# Reshaping a nanobody against a DUF1289 protein

The surface covered by this nanobody lay mostly along a helix near the N-terminus of its target, a DUF1289 domain-containing protein from Gammaproteobacteria. It also took in the loop leading into that helix and part of a helix near the C-terminus, mixing acidic and polar side chains with hydrophobic ones.

Target sequence: MKPNATTAMEQLIEEVRFTIPFELPVSDLCSGICNGCSKKLIDFLDIEIGDWEQRLQQGEKPGLGDIEKLAKTSRKIYRVLQKNKLV

Starting nanobody: EVQLVESGGGLVQPGGSLRLSCAASGFTFRRFSISWVRQAPGKGLEWVSYISLRSTIINYADSVKGRFTISRDNSKNTLYLQMNSLRAEDTASYYCARTQILLDLGEVWGQGTLVTVSS

Backbone model:
Amino acid sequence: MKPNATTAMEQLIEEVRFTIPFELPVSDLCSGICNGCSKKLIDFLDIEIGDWEQRLQQGEKPGLGDIEKLAKTSRKIYRVLQKNKLV
Amino acid sequence: EVQLVESGGGLVQPGGSLRLSCAASGFTFRRFSISWVRQAPGKGLEWVSYISLRSTIINYADSVKGRFTISRDNSKNTLYLQMNSLRAEDTASYYCARTQILLDLGEVWGQGTLVTVSS
């Protein structure tokens, strides 16, 4: 038996916060030529994660589809950052 | 190689205590959430407890709340389960299992450690 959906979403959020370099300075993300827009992708994910953190704090229960959607989005962004050697 | 090795099981009387350990090797332990899962003889798997990679999220099955405490020491790559006020119903093989959702890595399980609670 696995943890409930709220625990799964909390786990995913913690993994994303640990893995994605949200604190990188702008100079490391865009050094004159901003190909792939790593900053835009990181900022987008920061907003999405922050929204879920707030909703969970307010007692909202995520569905399995919410977890799958956020996981897929986070993986896509991770792969872009990996290609740009930021992770 | 990736390994989880449980220890600390044994025979104990009802009301007694045991501390289980799970030693991790071959992967970056601090990057993974870990669970304890148990299987009573002839029964299916039952999730027992969960601890997140930074220990900020900790959950227990209702059947063990208030009696069991999960913890981890990331510097020693070790997961613990302190089991107090043991009951006959707690008799099972206890396994640790790591999971990760973000990168969709497969589950890794230990071989288990047997806990027998009997008079």

Residues are numbered sequentially along each chain, without an antibody numbering scheme. All structures and binding effects here were computed rather than measured, and they may be mistaken.

At the start, the binder's CDR2 lay along target residues from Pro3 to Phe18, while CDR3 reached across to Ser74, Arg75 and Tyr78. In each round, a script made one or two replacements in the incumbent, the best design so far.

## Round 1: p.Ser52Pro and p.Leu103Ile

p.Ser52Pro with p.Leu103Ile: a far worse binder, by prediction. In the incumbent, Ser52 of CDR2 hydrogen-bonded to target Glu14, and Leu103 of CDR3 rested against target Tyr78. The variant could not be placed reliably on the target. Proline lacks a hydroxyl and restricts the backbone, while isoleucine moves a branch closer to the main chain, so either could have been responsible.

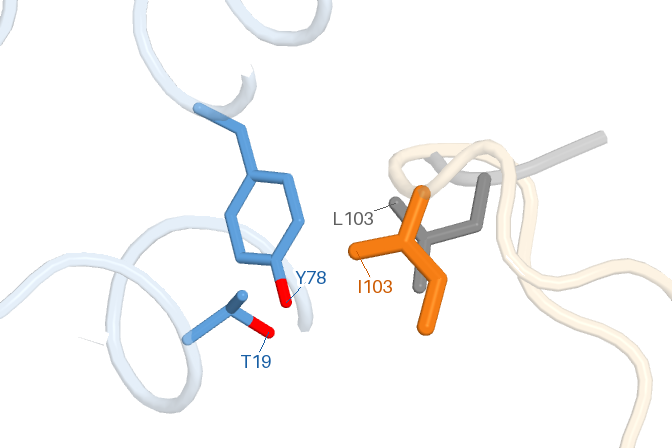
The p.Leu103Ile replacement near target Thr19 and Tyr78, with the old side chain gray, the new one orange and target residues blue. Dashes in these pictures mark polar contacts in a single prediction; the text goes by what most predictions agree on, which may be fewer bonds.

## Round 2: p.Leu53Gly and p.Leu102Ser

In simulations of the complex, the variant with p.Leu53Gly and p.Leu102Ser bound far less favorably than the incumbent. Leu53 in CDR2 had touched target Glu14 and Phe18. Leu102 in CDR3 had nestled among target Leu12, Glu15, Val16, Thr19 and Ser74, its backbone hydrogen-bonded to Glu15 and Arg75. No dependable complex emerged, plausibly because both replacements stripped away hydrophobic surface.

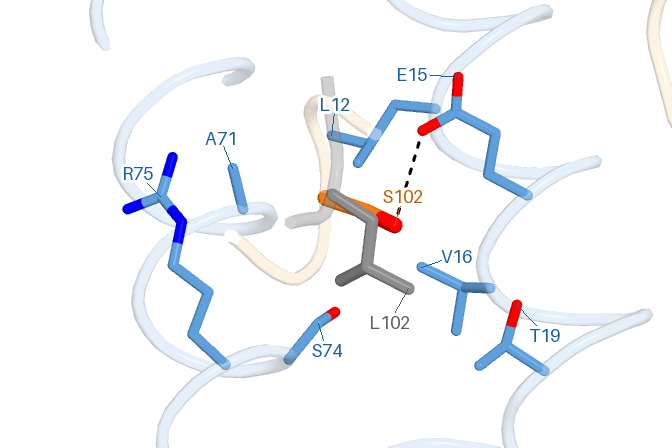
The p.Leu102Ser replacement among target Leu12, Glu15, Val16, Thr19, Ser74 and Arg75.

## Round 3: p.Ile101Ser

Variant p.Ile101Ser, assessed against the target: a large predicted loss in affinity. Ile101 in CDR3 had fitted against target Ala8, Gln11 and Leu12, with backbone hydrogen bonds to Glu15 and Arg75. This replacement alone left the binding geometry uncertain. Serine has the same backbone groups, which suggested that they needed a larger, nonpolar side chain to hold them in place.

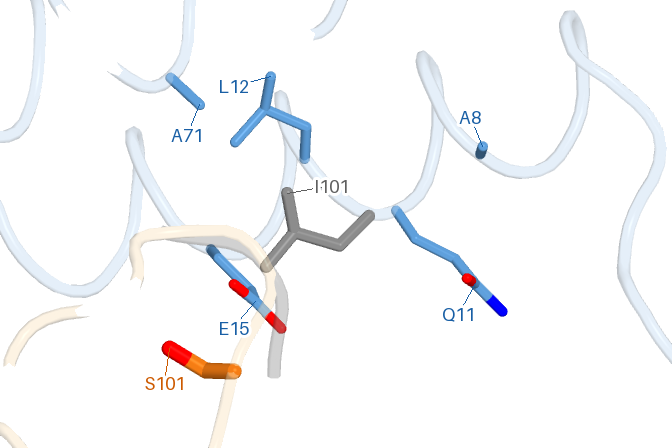
The p.Ile101Ser replacement beside target Ala8, Gln11, Leu12 and Glu15.

## Round 4: p.Leu53Phe and p.Asp104Asn

The predicted effect of p.Leu53Phe and p.Asp104Asn on binding was about neutral. Phe53 met target Glu14 and Phe18 as leucine had, and Asn104 in CDR3, like the aspartate, only grazed target Arg75.

Elsewhere, binder Ile57 gained contact with Glu14 and binder Asn59 a hydrogen bond to Glu10, while binder Arg31 lost Phe18 and binder Arg54 lost Glu14. These shifts may have balanced out. Position 53 seemed to have room for a ring, but the starting design remained the incumbent.

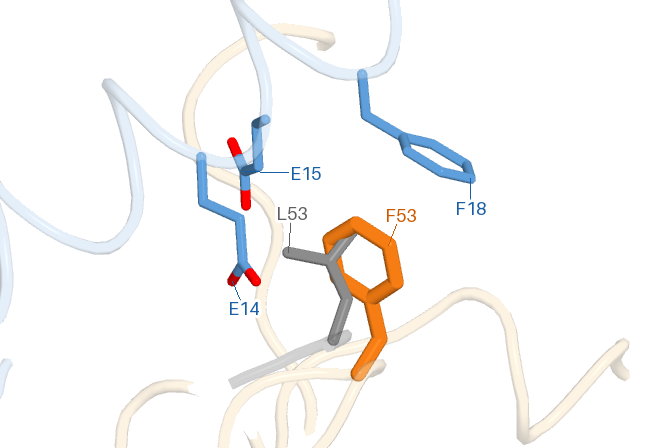
The p.Leu53Phe replacement beside target Glu14, Glu15 and Phe18.

## Round 5: p.Tyr50Lys and p.Ser52Ala

p.Tyr50Lys with p.Ser52Ala: a much weaker predicted binder. Tyr50 in CDR2 had spread across target Pro3, Thr7 and Gln11 and hydrogen-bonded to Gln11. The variant had no trustworthy position on the target. Lysine exchanged a flat ring for a flexible, charged chain, and alanine removed the hydroxyl that had bonded to target Glu14. Their effects could not be separated.

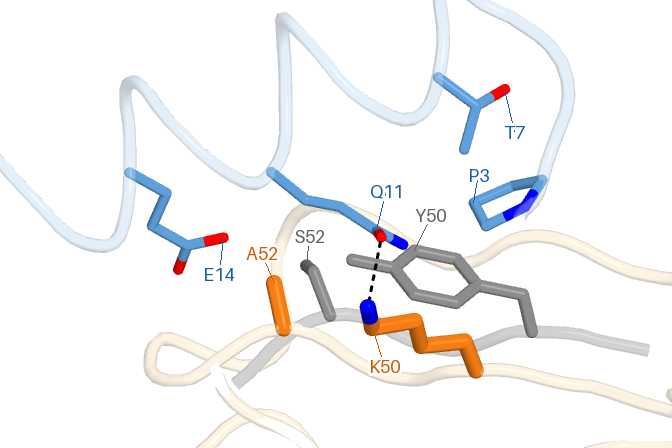
The p.Tyr50Lys and p.Ser52Ala replacements with target Pro3, Thr7, Gln11 and Glu14.

## Round 6: p.Ile101Val

In simulations, the p.Ile101Val variant bound much less favorably than the incumbent. Valine is hydrophobic and branched like isoleucine, and just one carbon smaller, yet no reliable complex formed. Together with the serine result, this suggested that the site by target Ala8, Gln11 and Leu12 needed isoleucine's full reach as well as its nonpolar character.

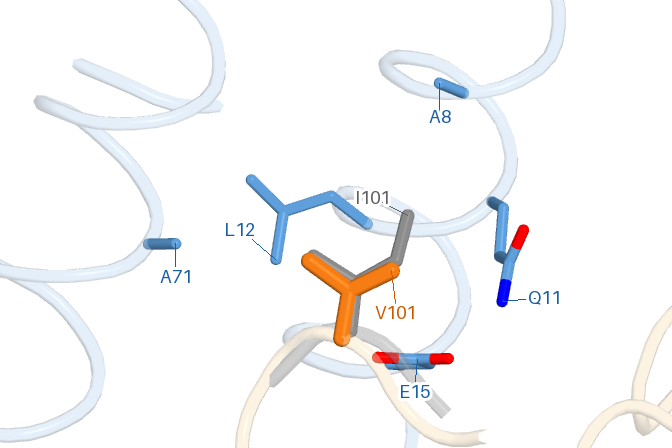
The p.Ile101Val replacement next to target Ala8, Gln11, Leu12 and Glu15.

## Round 7: p.Leu53Arg and p.Gln100Met

The variant with p.Leu53Arg and p.Gln100Met, assessed against the target: a steep drop in computed affinity. Gln100 in CDR3 had leaned on target Glu15, and methionine removed its polar amide. Arginine at 53 might have paired with target Glu14, but it also put a charge beside the Phe18 ring. With the complex unresolved, neither replacement could be singled out.

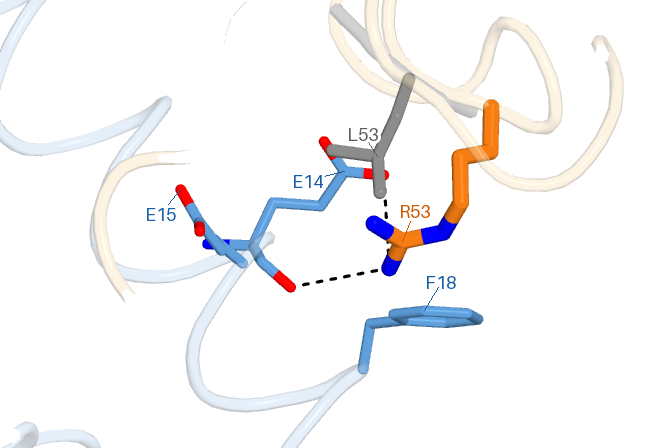
The p.Leu53Arg replacement near target Glu14, Glu15 and Phe18.

## Round 8: p.Asn59Asp and p.Gln100Pro

The modelled effect of p.Asn59Asp and p.Gln100Pro on binding was strongly detrimental. Asn59 in CDR2 had hydrogen-bonded to target Thr7, and Gln100 had met Glu15. The variant's placement was too uncertain to show new contacts. Aspartate brought negative charge toward an already acidic helix, and proline may have distorted the backbone just before binder Ile101 and Leu102.

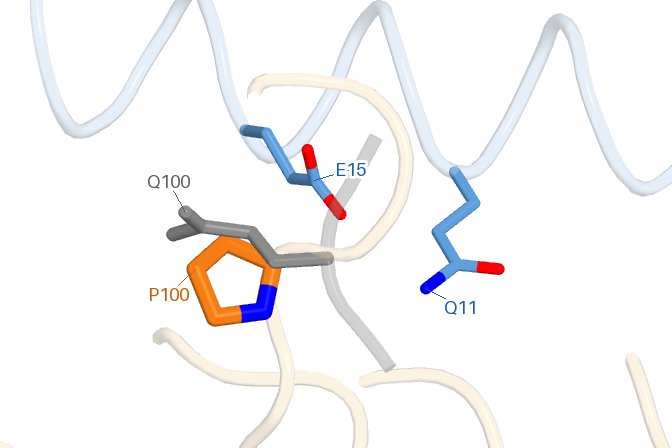
The p.Gln100Pro replacement beside target Gln11 and Glu15.

## Round 9: p.Leu53Gln and p.Leu102Ile

p.Leu53Gln with p.Leu102Ile: a far poorer binder in the prediction. No credible arrangement of the complex was found. Glutamine made the contact with target Phe18 more polar, while isoleucine changed the shape of the side chain lodged among target Leu12, Val16 and Thr19. Either change might have loosened the fit.

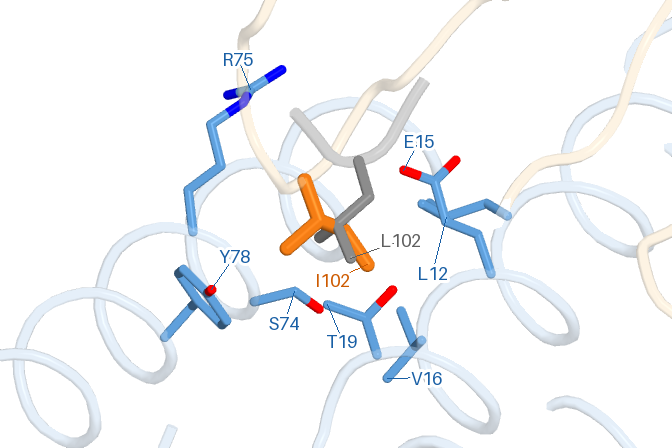
The p.Leu102Ile replacement among target Leu12, Glu15, Val16, Thr19, Ser74, Arg75 and Tyr78.

## Round 10: p.Arg30Asp and p.Ile101Asn

In simulations, the variant with p.Arg30Asp and p.Ile101Asn bound far less favorably than the incumbent. Arg30 in CDR1 had only brushed target Phe18, whereas Ile101 had been closely engaged. The variant did not dock convincingly. Earlier results made the polar asparagine at 101 the likelier cause, although the charge reversal at 30 could have contributed.

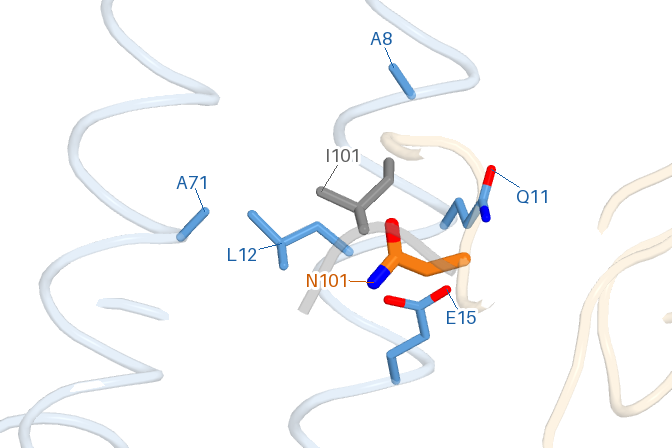
The p.Ile101Asn variant laid onto the earlier design's pose, beside target Ala8, Gln11, Leu12 and Glu15.

## Round 11: p.Leu53Asn and p.Leu103Ile

The variant with p.Leu53Asn and p.Leu103Ile, assessed against the target: a large loss in expected affinity. Both leucines had touched target rings, Phe18 and Tyr78 respectively, and the variant gave no reliable structure for comparison. Asparagine offered less nonpolar surface, and isoleucine a different shape. Since p.Leu103Ile had also appeared in round 1, it remained as much a suspect as its partner.

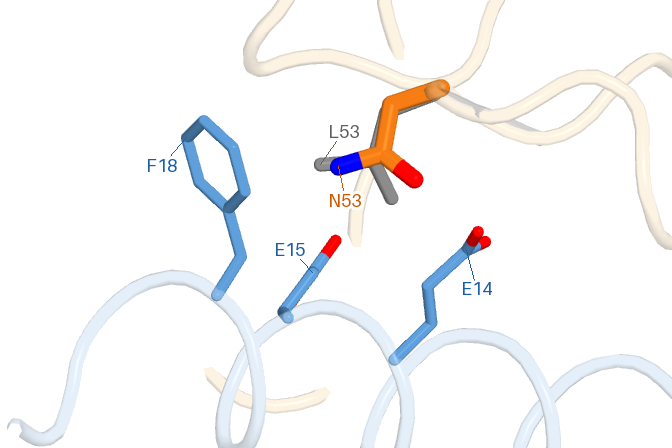
The p.Leu53Asn variant laid onto the earlier design's pose, near target Glu14, Glu15 and Phe18.

## Round 12: p.Tyr50Phe and p.Arg54Leu

The predicted effect of p.Tyr50Phe and p.Arg54Leu on binding was favorable. Phe50 kept the ring contacts with target Pro3, Thr7 and Gln11 while giving up the hydrogen bond to Gln11. In CDR2, Arg54 had touched target Glu14 and bonded to it through the backbone. Leu54 lacked that bond in this model, but stayed against Glu14 and also reached Phe18.

Added hydrophobic contact may have outweighed the lost bonds, though neither replacement was tested alone. Both were carried forward in the new incumbent.

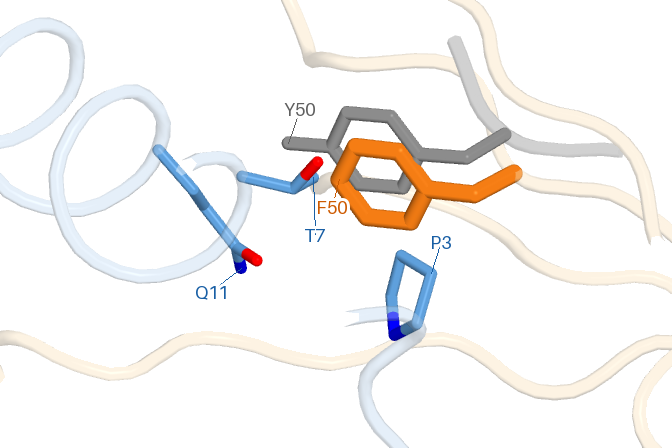
The p.Tyr50Phe replacement with target Pro3, Thr7 and Gln11.

## Round 13: p.Asn59Trp and p.Thr99Ser

p.Asn59Trp with p.Thr99Ser: a better predicted binder. Trp59 traded asparagine's hydrogen bond to target Thr7 for contact with Pro3, while Ser99 in CDR3 preserved threonine's hydrogen bond to target Gln11. Binder Trp47 gained contact with target Lys2, and binder Ile57 with Glu14. Binder Val37 and Glu107 lost their contacts with target Met1.

Aromatic rings often sit well against proline, making tryptophan a plausible contributor, but the credit belonged to the pair. This variant became the incumbent.

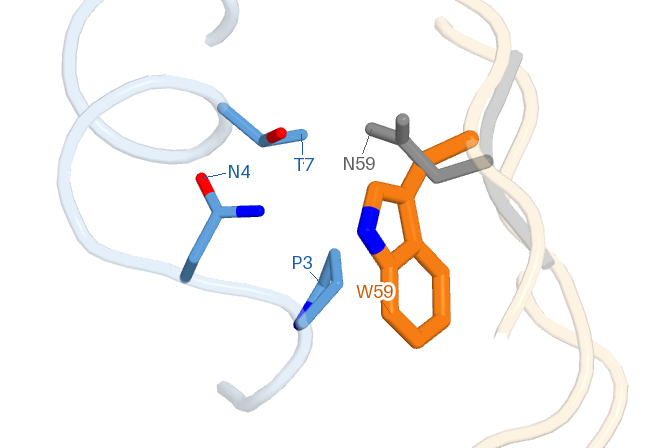
The p.Asn59Trp replacement near target Pro3, Asn4 and Thr7.

## Round 14: p.Ile57Leu and p.Leu102Ile

In simulations, the variant with p.Ile57Leu and p.Leu102Ile bound much less favorably than the incumbent. Leu57 in CDR2 kept target Glu10 but lost Glu14. Ile102 retained its contacts with target Glu15, Val16, Thr19 and Ser74, but lost Leu12 and Arg75, including the backbone hydrogen bond to Arg75. Binder Asp104 gained contact with that arginine.

Each replacement merely moved a branch, so shape was the likely problem. The losses at 102 echoed round 9, though again the change was not isolated. The incumbent stayed.

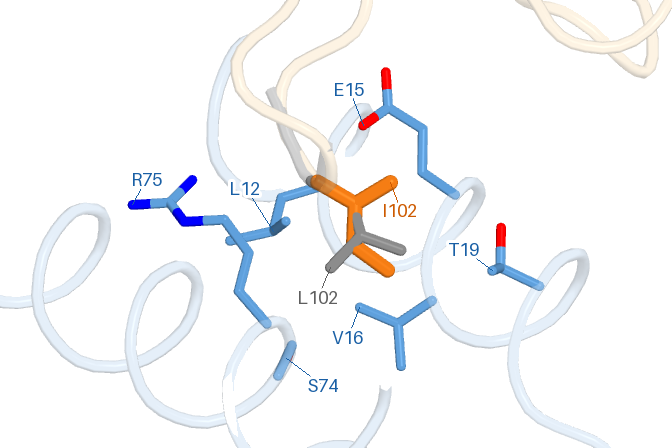
The p.Leu102Ile replacement with target Leu12, Glu15, Val16, Thr19, Ser74 and Arg75.

## Round 15: p.Arg31Ile

Variant p.Arg31Ile, assessed against the target: a gain in predicted affinity. Arg31 in CDR1 had lain against target Phe18, whereas Ile31 made only glancing contact. The contacts therefore did not explain the gain, although removing a flexible, charged side chain from beside the ring may have helped. The replacement joined the incumbent.

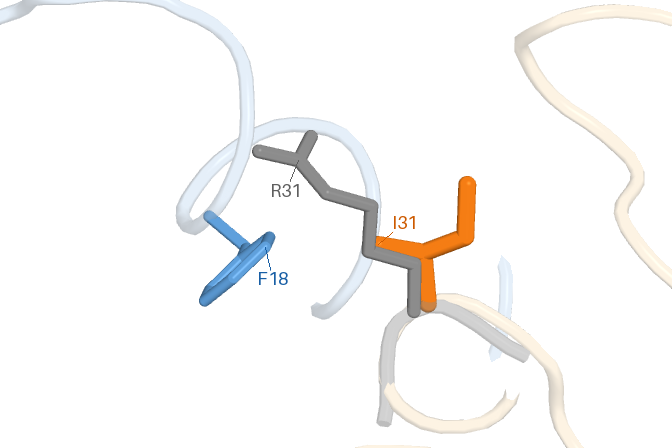
The p.Arg31Ile replacement beside target Phe18.

## Round 16: p.Thr28Ser

The computed effect of p.Thr28Ser on binding was essentially neutral. Neither threonine nor serine at this CDR1 position made lasting contact with the target, so the missing methyl group probably had little to disturb. The incumbent kept Thr28.

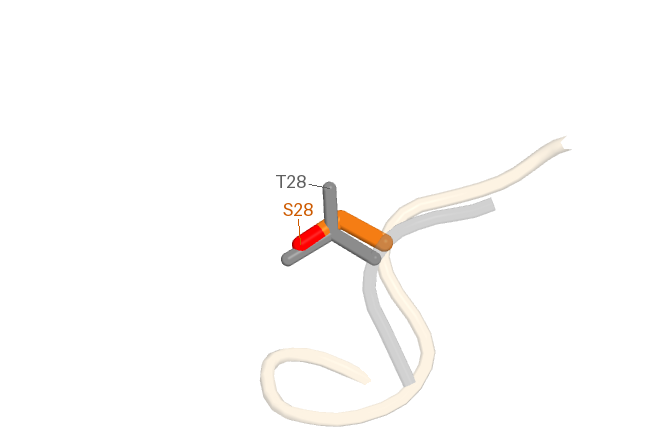
The p.Thr28Ser replacement, with no target residue close enough to be drawn.

## What the target wanted

The best design came from round 15 and carried p.Arg31Ile, p.Tyr50Phe, p.Arg54Leu, p.Asn59Trp and p.Thr99Ser. It was predicted to bind far better than the starting nanobody, with a confidently modelled interface.

Final nanobody: EVQLVESGGGLVQPGGSLRLSCAASGFTFRIFSISWVRQAPGKGLEWVSFISLLSTIIWYADSVKGRFTISRDNSKNTLYLQMNSLRAEDTASYYCARSQILLDLGEVWGQGTLVTVSS

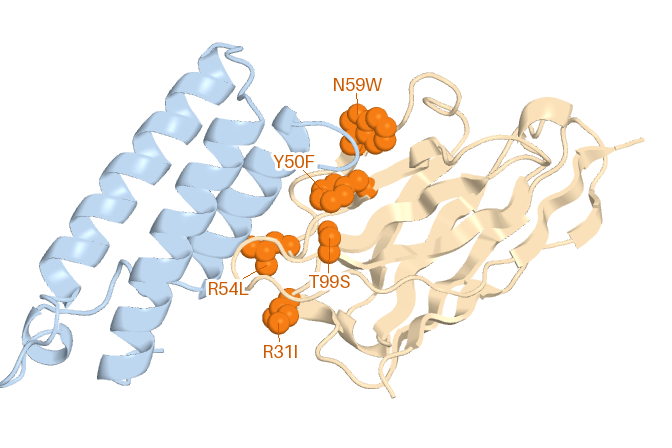
The final complex, with the target pale blue, the binder pale orange and side chains that differ from the start as orange spheres.

The predictions favored keeping the hydrophobic core of CDR3: Ile101 against target Ala8, Gln11 and Leu12, Leu102 against Val16 and Thr19, and Leu103 against Tyr78. The backbone at 101 and 102 bonded to target Glu15 and Arg75. The evidence was firmest for Ile101, since the other two were changed only in pairs.

Around that core, they favored aromatic binder residues at 50 and 59 over target Pro3, hydrophobic ones at 53 and 54 by Phe18, and isoleucine at 31 and 57. Binder hydroxyls served the polar sites, with Ser52 and Thr56 bonding to target Glu14 and Ser99 to Gln11, while Gln100 rested on Glu15.

Above all, the predictions argued against smaller or polar residues at 101. With less certainty, they discouraged glycine or polar residues at 53, lysine at 50, aspartate at 59, losing Ser52 or Gln100, and exchanging leucine and isoleucine at 57, 102 or 103.